A minibinder against a bacterial GIY-YIG nuclease family protein

The binder covers a patch of the nuclease where strands meet helices. Tyrosines, a leucine and a phenylalanine offer greasy surface there, and several lysines lend positive charge. The binder, a 93-residue helical protein, lays its second helix across this patch, with its first helix alongside. All structures here are computed, and every effect on binding is estimated from those models rather than measured.

Target sequence: MEEWHLYLVRTRAGALYTGVAKDVDRRLVEHEASKGKGAKYLRSKGPFKLTYQARIGSRALALKVEAGVKRLSKQKKEELVAAKPKREALLKILAIQSSA

Starting binder sequence: PAAGEPISPERLARLQRRFRRLRREGEQLLRQGDRVVSPEVAYPLDFKQQELDDLLDDIPRSPQSRRLRRDLRRFLRRFRRRFRRFQRRLAAQ

A model of the two together, with the target as the first chain:
């Protein structure tokens, strides 16, 4: 069973970036340390500060959650960062069905 | 949505410059994705998509910004389509 997490990081410029990963700490290291042309772009946006993380579960559910969070306004994303809802509360905020 | 508040010519110009920069950078990243299909390019593309979304959110809905919002939405649709194609190619490897 996969354990995917939703996360938000704050960029150098103060913006919030939304992502999903199985290992958030490793993913953030990759964002700042990766080599190549694409990695230069990401390094220019760092350092990144992890501001919120939630365990979600399956990849499919995590992708739905990610899409939902990306649709939120900046203000709503800041509210998530402040409230730090757990999985079920986050799903309710996003109106995503979790029961089967 | 309701008509927005007027925006100053100076604020509009700053938003237009921000769009031109993000568009130029986005086009460069899309070209990189055409040449190299790897996770190293996926994250910059995803970051750029979120930056474009943020810009759309920052632009007031007013008569003065209508063209800018239209052009941004048009570019964002194209960017998302090409990013989705990139993601499919990445998954097929």

At the start, the binder's Phe47 sits among target Thr11, Tyr17, Tyr41, Leu42 and Phe48. Binder Asp46 and Glu51 form salt bridges with target Lys70 and Lys45, respectively. Each mutant carries swaps in the binder and is compared with the best design so far.

Glutamate in place of Leu22 and glutamine in place of Asp57 are predicted to strengthen binding. Position 22, in the first helix, makes no steady contact in either form. In the second helix, Asp57 only grazes target Ser73 and Lys74, whereas glutamine hydrogen-bonds to the Lys74 backbone. Binder Asp54 and Asp58 also engage that lysine, so the gain may come from this end of the helix. Both swaps are kept.

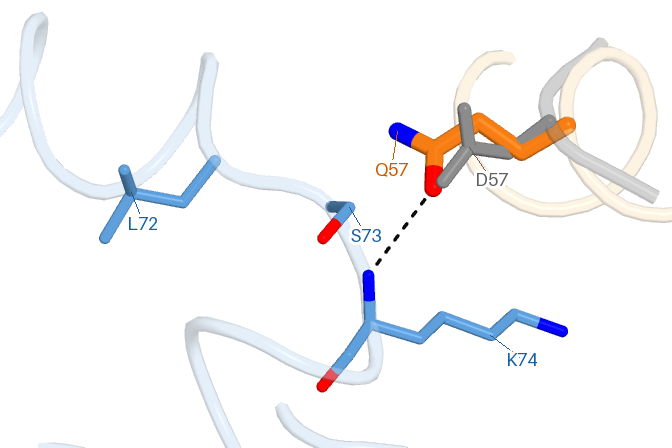
Glutamine in place of Asp57 beside target Leu72, Ser73 and Lys74, with the old side chain gray, the new one orange and target residues blue. In every panel, a dashed line is a polar contact in that particular model; some don't hold up in repeat predictions, and the text doesn't count them.

With leucine in place of Glu25, arginine in place of Gln32, leucine in place of Pro44 and glutamine in place of Lys48, the mutant is expected to be a stronger binder. The binder's Lys48 lies near the like charge of target Lys45; neutral glutamine hydrogen-bonds to both Lys45 and Tyr41, plausibly turning repulsion into attraction. Leu25 gives up a salt bridge to Lys45, which binder Glu22 takes over. Leu44 covers target Gly38, Tyr41 and Leu42 as proline does, and Arg32 bonds to the backbone of target Lys37 instead of Gly38. All four swaps carry forward, their individual shares unknown.

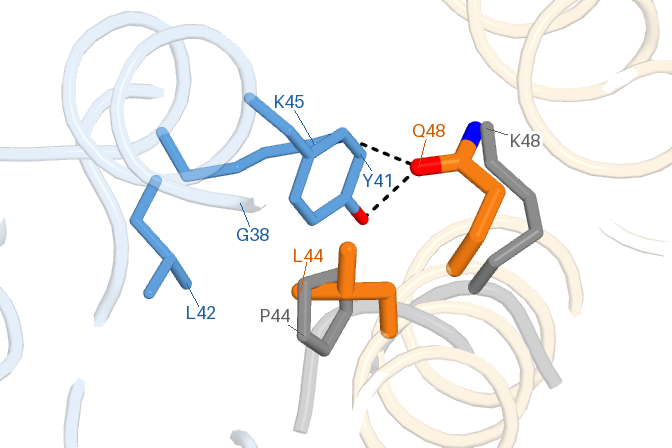
Leucine in place of Pro44 and glutamine in place of Lys48, with target Gly38, Tyr41, Leu42 and Lys45.

Glutamine in place of both Arg18 and Leu25, arginine in place of Glu51 and alanine in place of Asp54 are predicted to weaken binding greatly. No reliable complex emerges, so only the old contacts offer clues. Glu51 and Asp54 pair with target Lys45 and Lys74, respectively, and reversing one charge while removing the other probably suits these lysines poorly. The mutant is dropped.

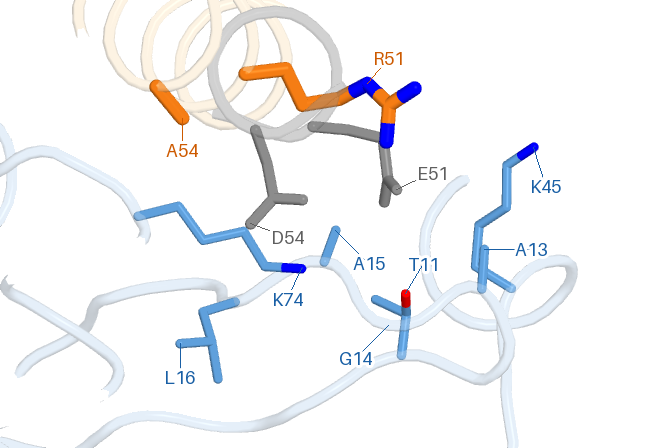
Arginine in place of Glu51 and alanine in place of Asp54, near target Thr11, Leu16, Lys45 and Lys74.

A mutant with alanine in place of Arg21 and methionine in place of Glu22 is predicted to bind far worse. Arg21 merely brushes target Ser44, and alanine has no steady contact. Methionine cannot keep the glutamate's salt bridge to target Lys45, and binder Asp54 also lets go of target Lys74. Lost charge pairing is a likely cause, and neither swap stays.

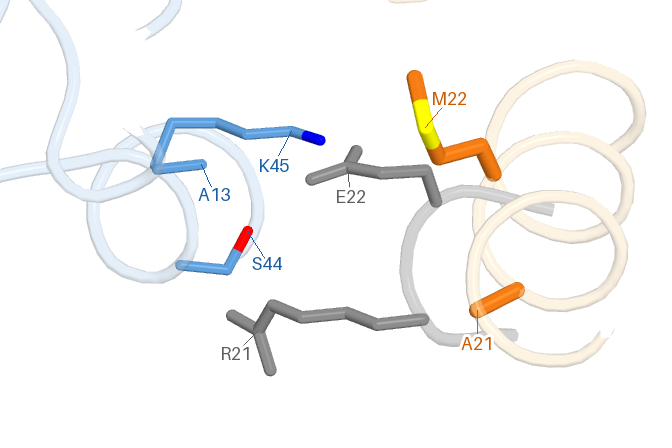
Methionine in place of Glu22 and alanine in place of Arg21, with target Ala13, Ser44 and Lys45.

Isoleucine in place of both Arg21 and Leu29, methionine in place of Leu25 and glutamate in place of Asp54 give what is expected to be a much weaker binder. Ile21 makes no lasting contact, but Met25 and Ile29 rest on target Tyr41, and Glu54 retains the aspartate's contacts while also reaching target Lys77. These contacts do not explain the decline. The swaps are discarded.

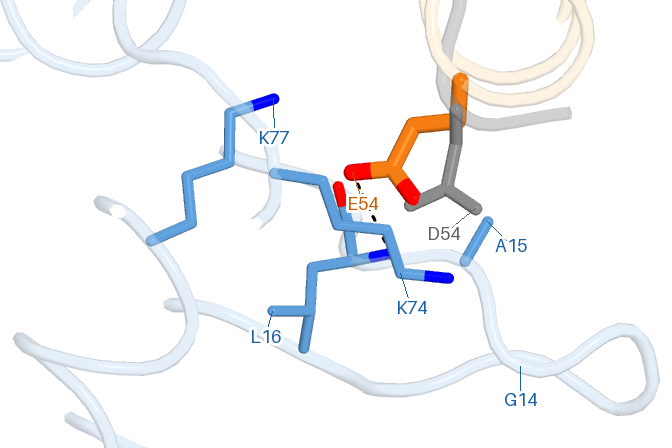
Glutamate in place of Asp54, with target Ala15, Leu16, Lys74 and Lys77.

Leucine in place of Arg32, serine in place of Asp54, aspartate in place of Gln57 and histidine in place of Phe86 leave predicted binding about the same. Leu32 loses the bond to the backbone of target Lys37. Ser54 still touches target Ala15 but releases Leu16 and Lys74. Asp57 holds the Lys74 backbone as glutamine does, and its charge may offset the loss at 54. Position 86, in the third helix, stays off the interface. The best design so far stands.

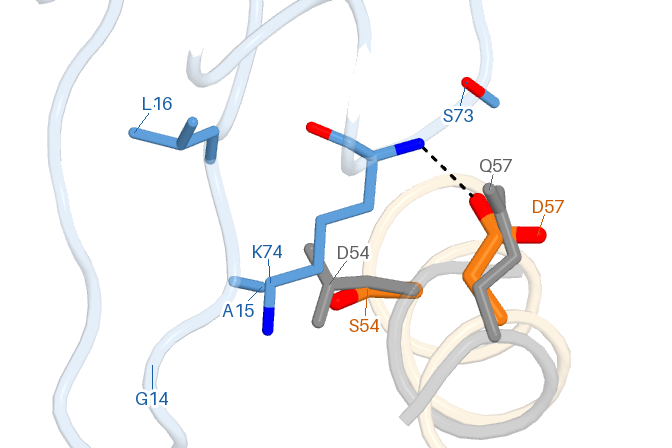
Serine in place of Asp54 and aspartate in place of Gln57, with target Ala15, Leu16, Ser73 and Lys74.

With serine in place of Glu40, leucine in place of Asp46 and threonine in place of both Phe47 and Gln48, predicted binding is far weaker. The model finds no convincing placement. The original residues bond to the target backbone at Lys37 and Gly38, pair with Lys70, fill the greasy patch and hydrogen-bond to Tyr41 and Lys45. Changing them all presumably removes too much of the second helix's grip, and the mutant is set aside.

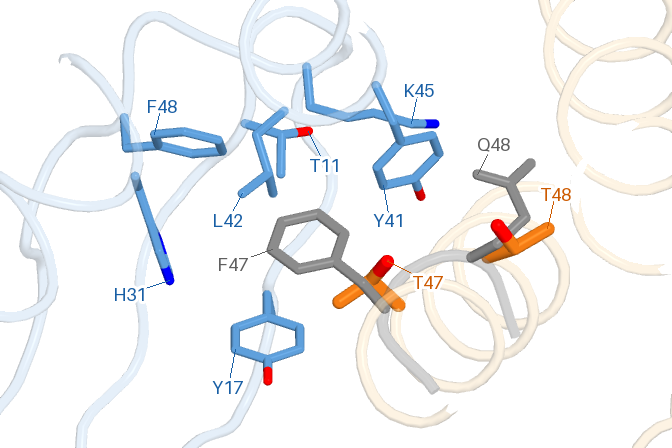
Threonine in place of Phe47 and Gln48, laid onto the earlier design's pose near target Tyr17, Tyr41, Leu42 and Lys45.

Phenylalanine in place of Leu25 and arginine in place of Gln50 are predicted to make binding much worse. Again the pose is uncertain. Leu25 only skims the target, while Gln50 lies against target Tyr17, Thr18 and Lys70 and bonds to the Thr18 backbone. A long, positive arginine may fit badly beside that lysine, though the new ring could also contribute. Neither is kept.

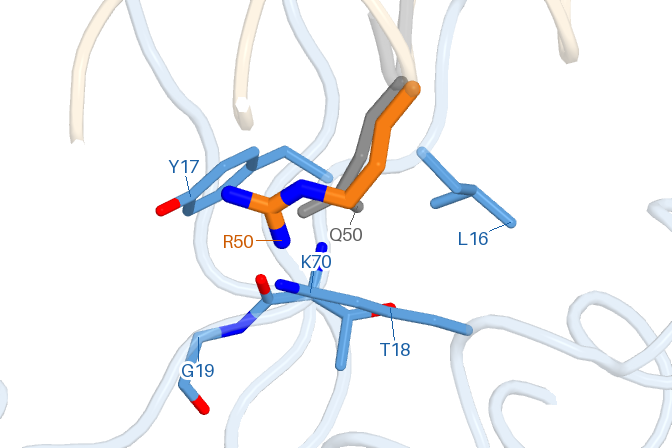
Arginine in place of Gln50, laid onto the earlier design's pose near target Tyr17, Thr18 and Lys70.

A mutant with lysine in place of Arg21, tyrosine in place of Glu22 and asparagine in place of both Asp46 and Gln50 is expected to be a far weaker binder. The pose shifts, and Lys21 meets target Tyr41. Tyr22 forfeits the salt bridge to target Lys45, and Asn46 reduces the one to Lys70 to a hydrogen bond. The shorter Asn50 keeps its backbone bond to target Thr18 but no longer lies against Lys70. Looser holds on these lysines may explain the result, and the mutant is dropped.

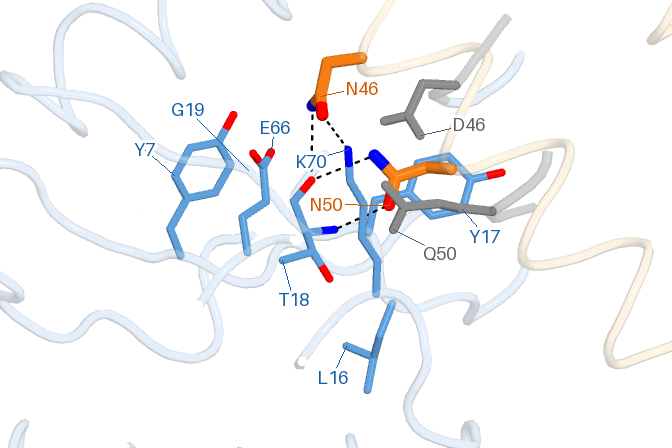
Asparagine in place of Gln50 and Asp46, with target Tyr17, Thr18, Glu66 and Lys70.

Phenylalanine in place of both Leu29 and Gln48 is predicted to weaken binding. Both rings lie on target Tyr41, as the old side chains do, but the glutamine's hydrogen bonds to Tyr41 and Lys45 vanish, along with binder Glu22's salt bridge. Packing alone seems a poor substitute for those polar contacts. The swaps go no further.

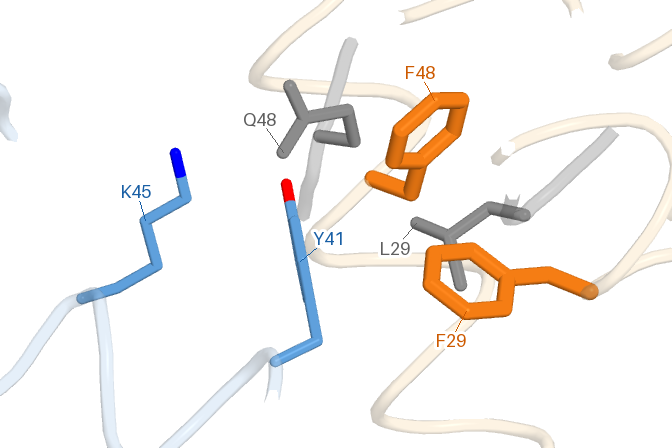
Phenylalanine in place of Gln48 and Leu29, with target Tyr41 and Lys45.

With serine in place of Leu44, leucine in place of both Phe47 and Glu51, and isoleucine in place of Gln48, the mutant is predicted to bind much worse. The binder shifts, and Ser44 loses touch with the target. Leu47 reaches only target Tyr17, Leu42 and Phe48, while binder Ile48 and Leu51 cannot supply the polar bonds to target Lys45. Packing and charge pairing appear to suffer together, and nothing is retained.

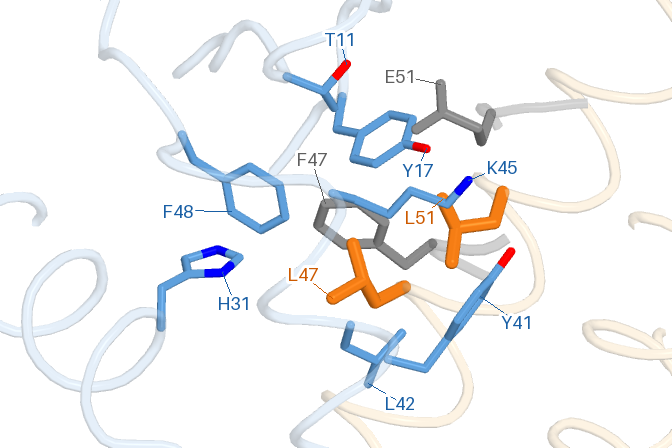
Leucine in place of Phe47 and Glu51, with target Thr11, Tyr17, Tyr41, Leu42, Lys45 and Phe48.

Methionine in place of Leu25, valine in place of Leu29, serine in place of Gln48 and threonine in place of Asp54 are predicted to weaken binding sharply. Met25 and Val29 both contact target Tyr41, but Ser48 hardly reaches it, and Thr54 releases target Leu16 and Lys74. Since serine at 54 is tolerated in an earlier mutant, the lost bonds at 48 may matter more. The mutant is discarded.

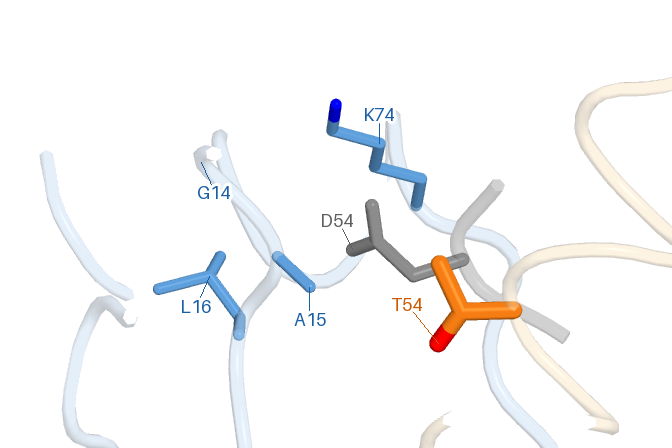
Threonine in place of Asp54, with target Gly14, Ala15, Leu16 and Lys74.

Valine in place of Glu22 and leucine in place of Phe47 yield what is expected to be a much weaker binder. Valine abandons the salt bridge to target Lys45. Leucine keeps target Tyr17, Tyr41 and Phe48 but misses Thr11, Leu42 and Lys45, suggesting that it fills the patch incompletely. Either swap could be responsible, and neither stays.

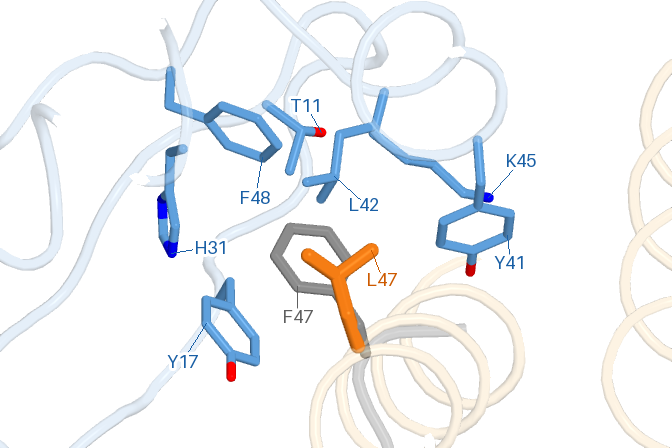
Leucine in place of Phe47, with target Thr11, Tyr17, Tyr41, Leu42, Lys45 and Phe48.

With leucine in place of Asp46 and valine in place of Glu51, binding is predicted to be far worse. The salt bridges to target Lys70 and Lys45 disappear, the pose moves, and both new side chains make only glancing contact. Removing Asp46 ends its proximity to negative target Glu66, but that apparently does not compensate. The best design so far is unchanged.

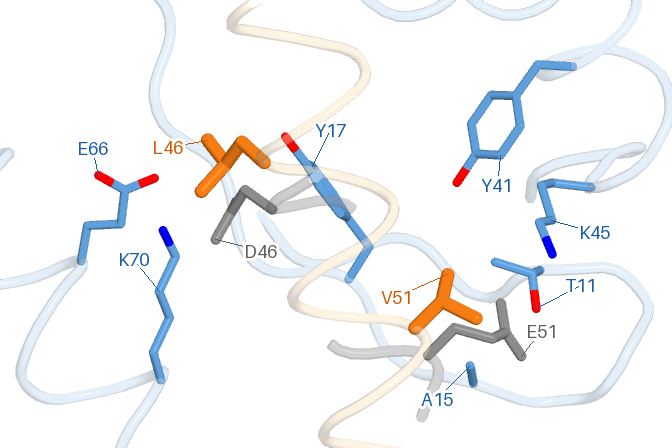
Valine in place of Glu51 and leucine in place of Asp46, with target Thr11, Lys45, Glu66 and Lys70.

Tyrosine in place of Glu40 and valine in place of Gln48 are predicted to weaken binding considerably. Tyrosine trades bonds to the backbone of target Lys37 and Gly38 for one to Ala39, and rests on Gly38 and Leu42. Valine touches target Tyr41 without the glutamine's hydrogen bonds, while binder Leu29 and Leu44 come off that ring. A looser grip on Tyr41 is a plausible cause, and both swaps are dropped.

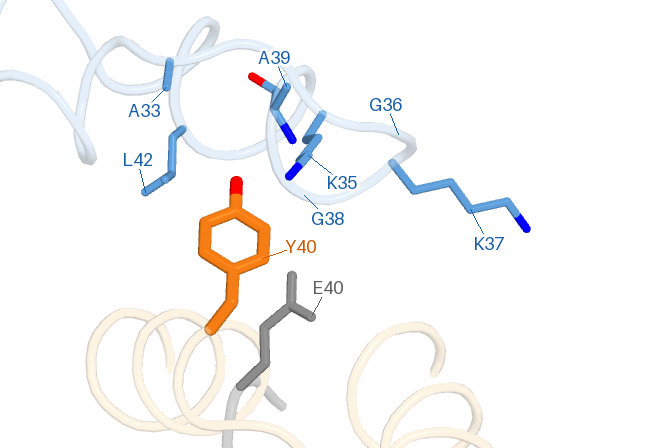
Tyrosine in place of Glu40, with target Lys37, Gly38, Ala39 and Leu42.

A mutant with phenylalanine in place of Leu29 and alanine in place of Phe47 is predicted to bind far worse. Position 29 stays on target Tyr41, but alanine's methyl group reaches only Tyr17, probably leaving the greasy patch underfilled. Phe29 also appears in an earlier mutant with weaker predicted binding, so it may share the blame. Neither is kept.

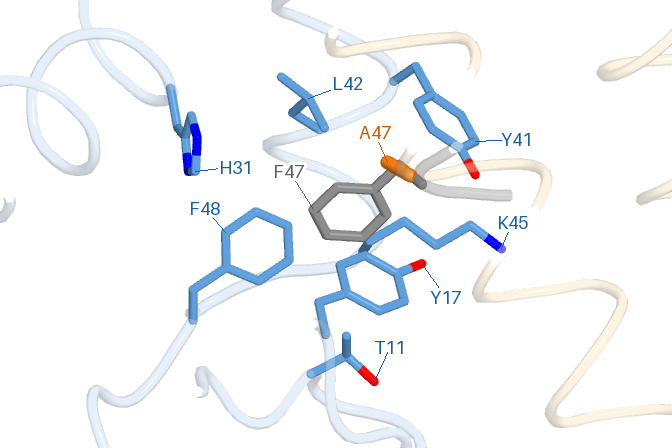
Alanine in place of Phe47, with target Thr11, Tyr17, Tyr41, Leu42, Lys45 and Phe48.

Methionine in place of Phe47 and aspartate in place of Gln57 are predicted to strengthen binding. Methionine loses target Thr11 but still spans Tyr17, Tyr41, Leu42, Lys45 and Phe48, perhaps because its flexible, unbranched chain adapts better than leucine's. Asp57, the starting residue, keeps the bond to the backbone of target Lys74, while binder Asp54 moves its salt bridge from Lys74 to Lys77. Both swaps are kept, and the credit cannot be divided between them.

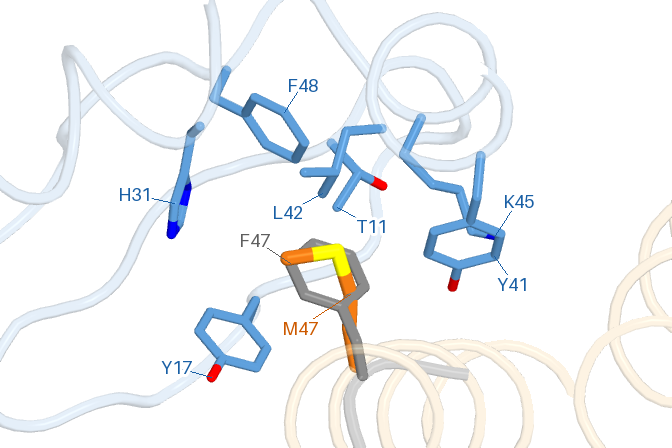
Methionine in place of Phe47, with target Thr11, Tyr17, Tyr41, Leu42, Lys45 and Phe48.

This mutant is the best overall, with a confidently modelled interface, and is expected to be a far stronger binder than the start. Its new residues are Glu22, Leu25, Arg32, Leu44, Met47 and Gln48.

Final binder sequence: PAAGEPISPERLARLQRRFRRERRLGEQLLRRGDRVVSPEVAYLLDMQQQELDDLLDDIPRSPQSRRLRRDLRRFLRRFRRRFRRFQRRLAAQ

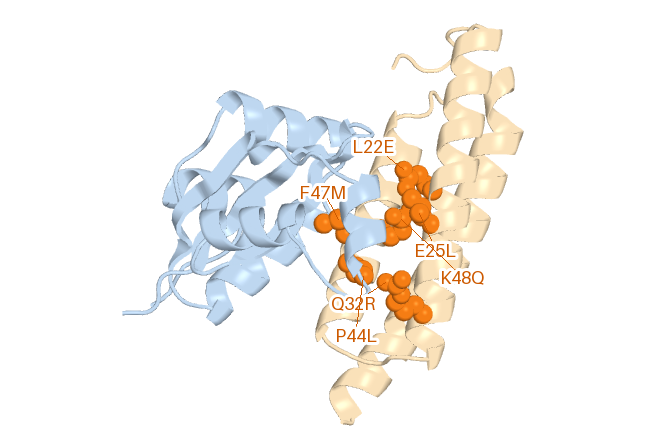
The whole final complex, with the target pale blue, the binder pale orange and side chains that differ from the start as orange spheres.

The predictions favor a greasy center surrounded by polar and acidic side chains, though swaps made in groups leave each position's role an inference. Binder position 47 suits methionine or phenylalanine, long enough to reach across target Tyr17, Tyr41, Leu42 and Phe48, with leucines at 29 and 44 covering Tyr41. Around target Lys45, the models prefer glutamate at binder positions 22 and 51 and glutamine at 48. Binder Asp46 and Gln50 serve target Lys70 and the Thr18 backbone, while aspartates at 54, 57 and 58 meet Lys74 and Lys77, with some latitude at 54 and 57. The changes to avoid, by these predictions, are small or branched residues at 47, loss of the glutamine at 48, greasy replacements for the acids at 22, 46 and 51, and positive charges facing the target's lysines.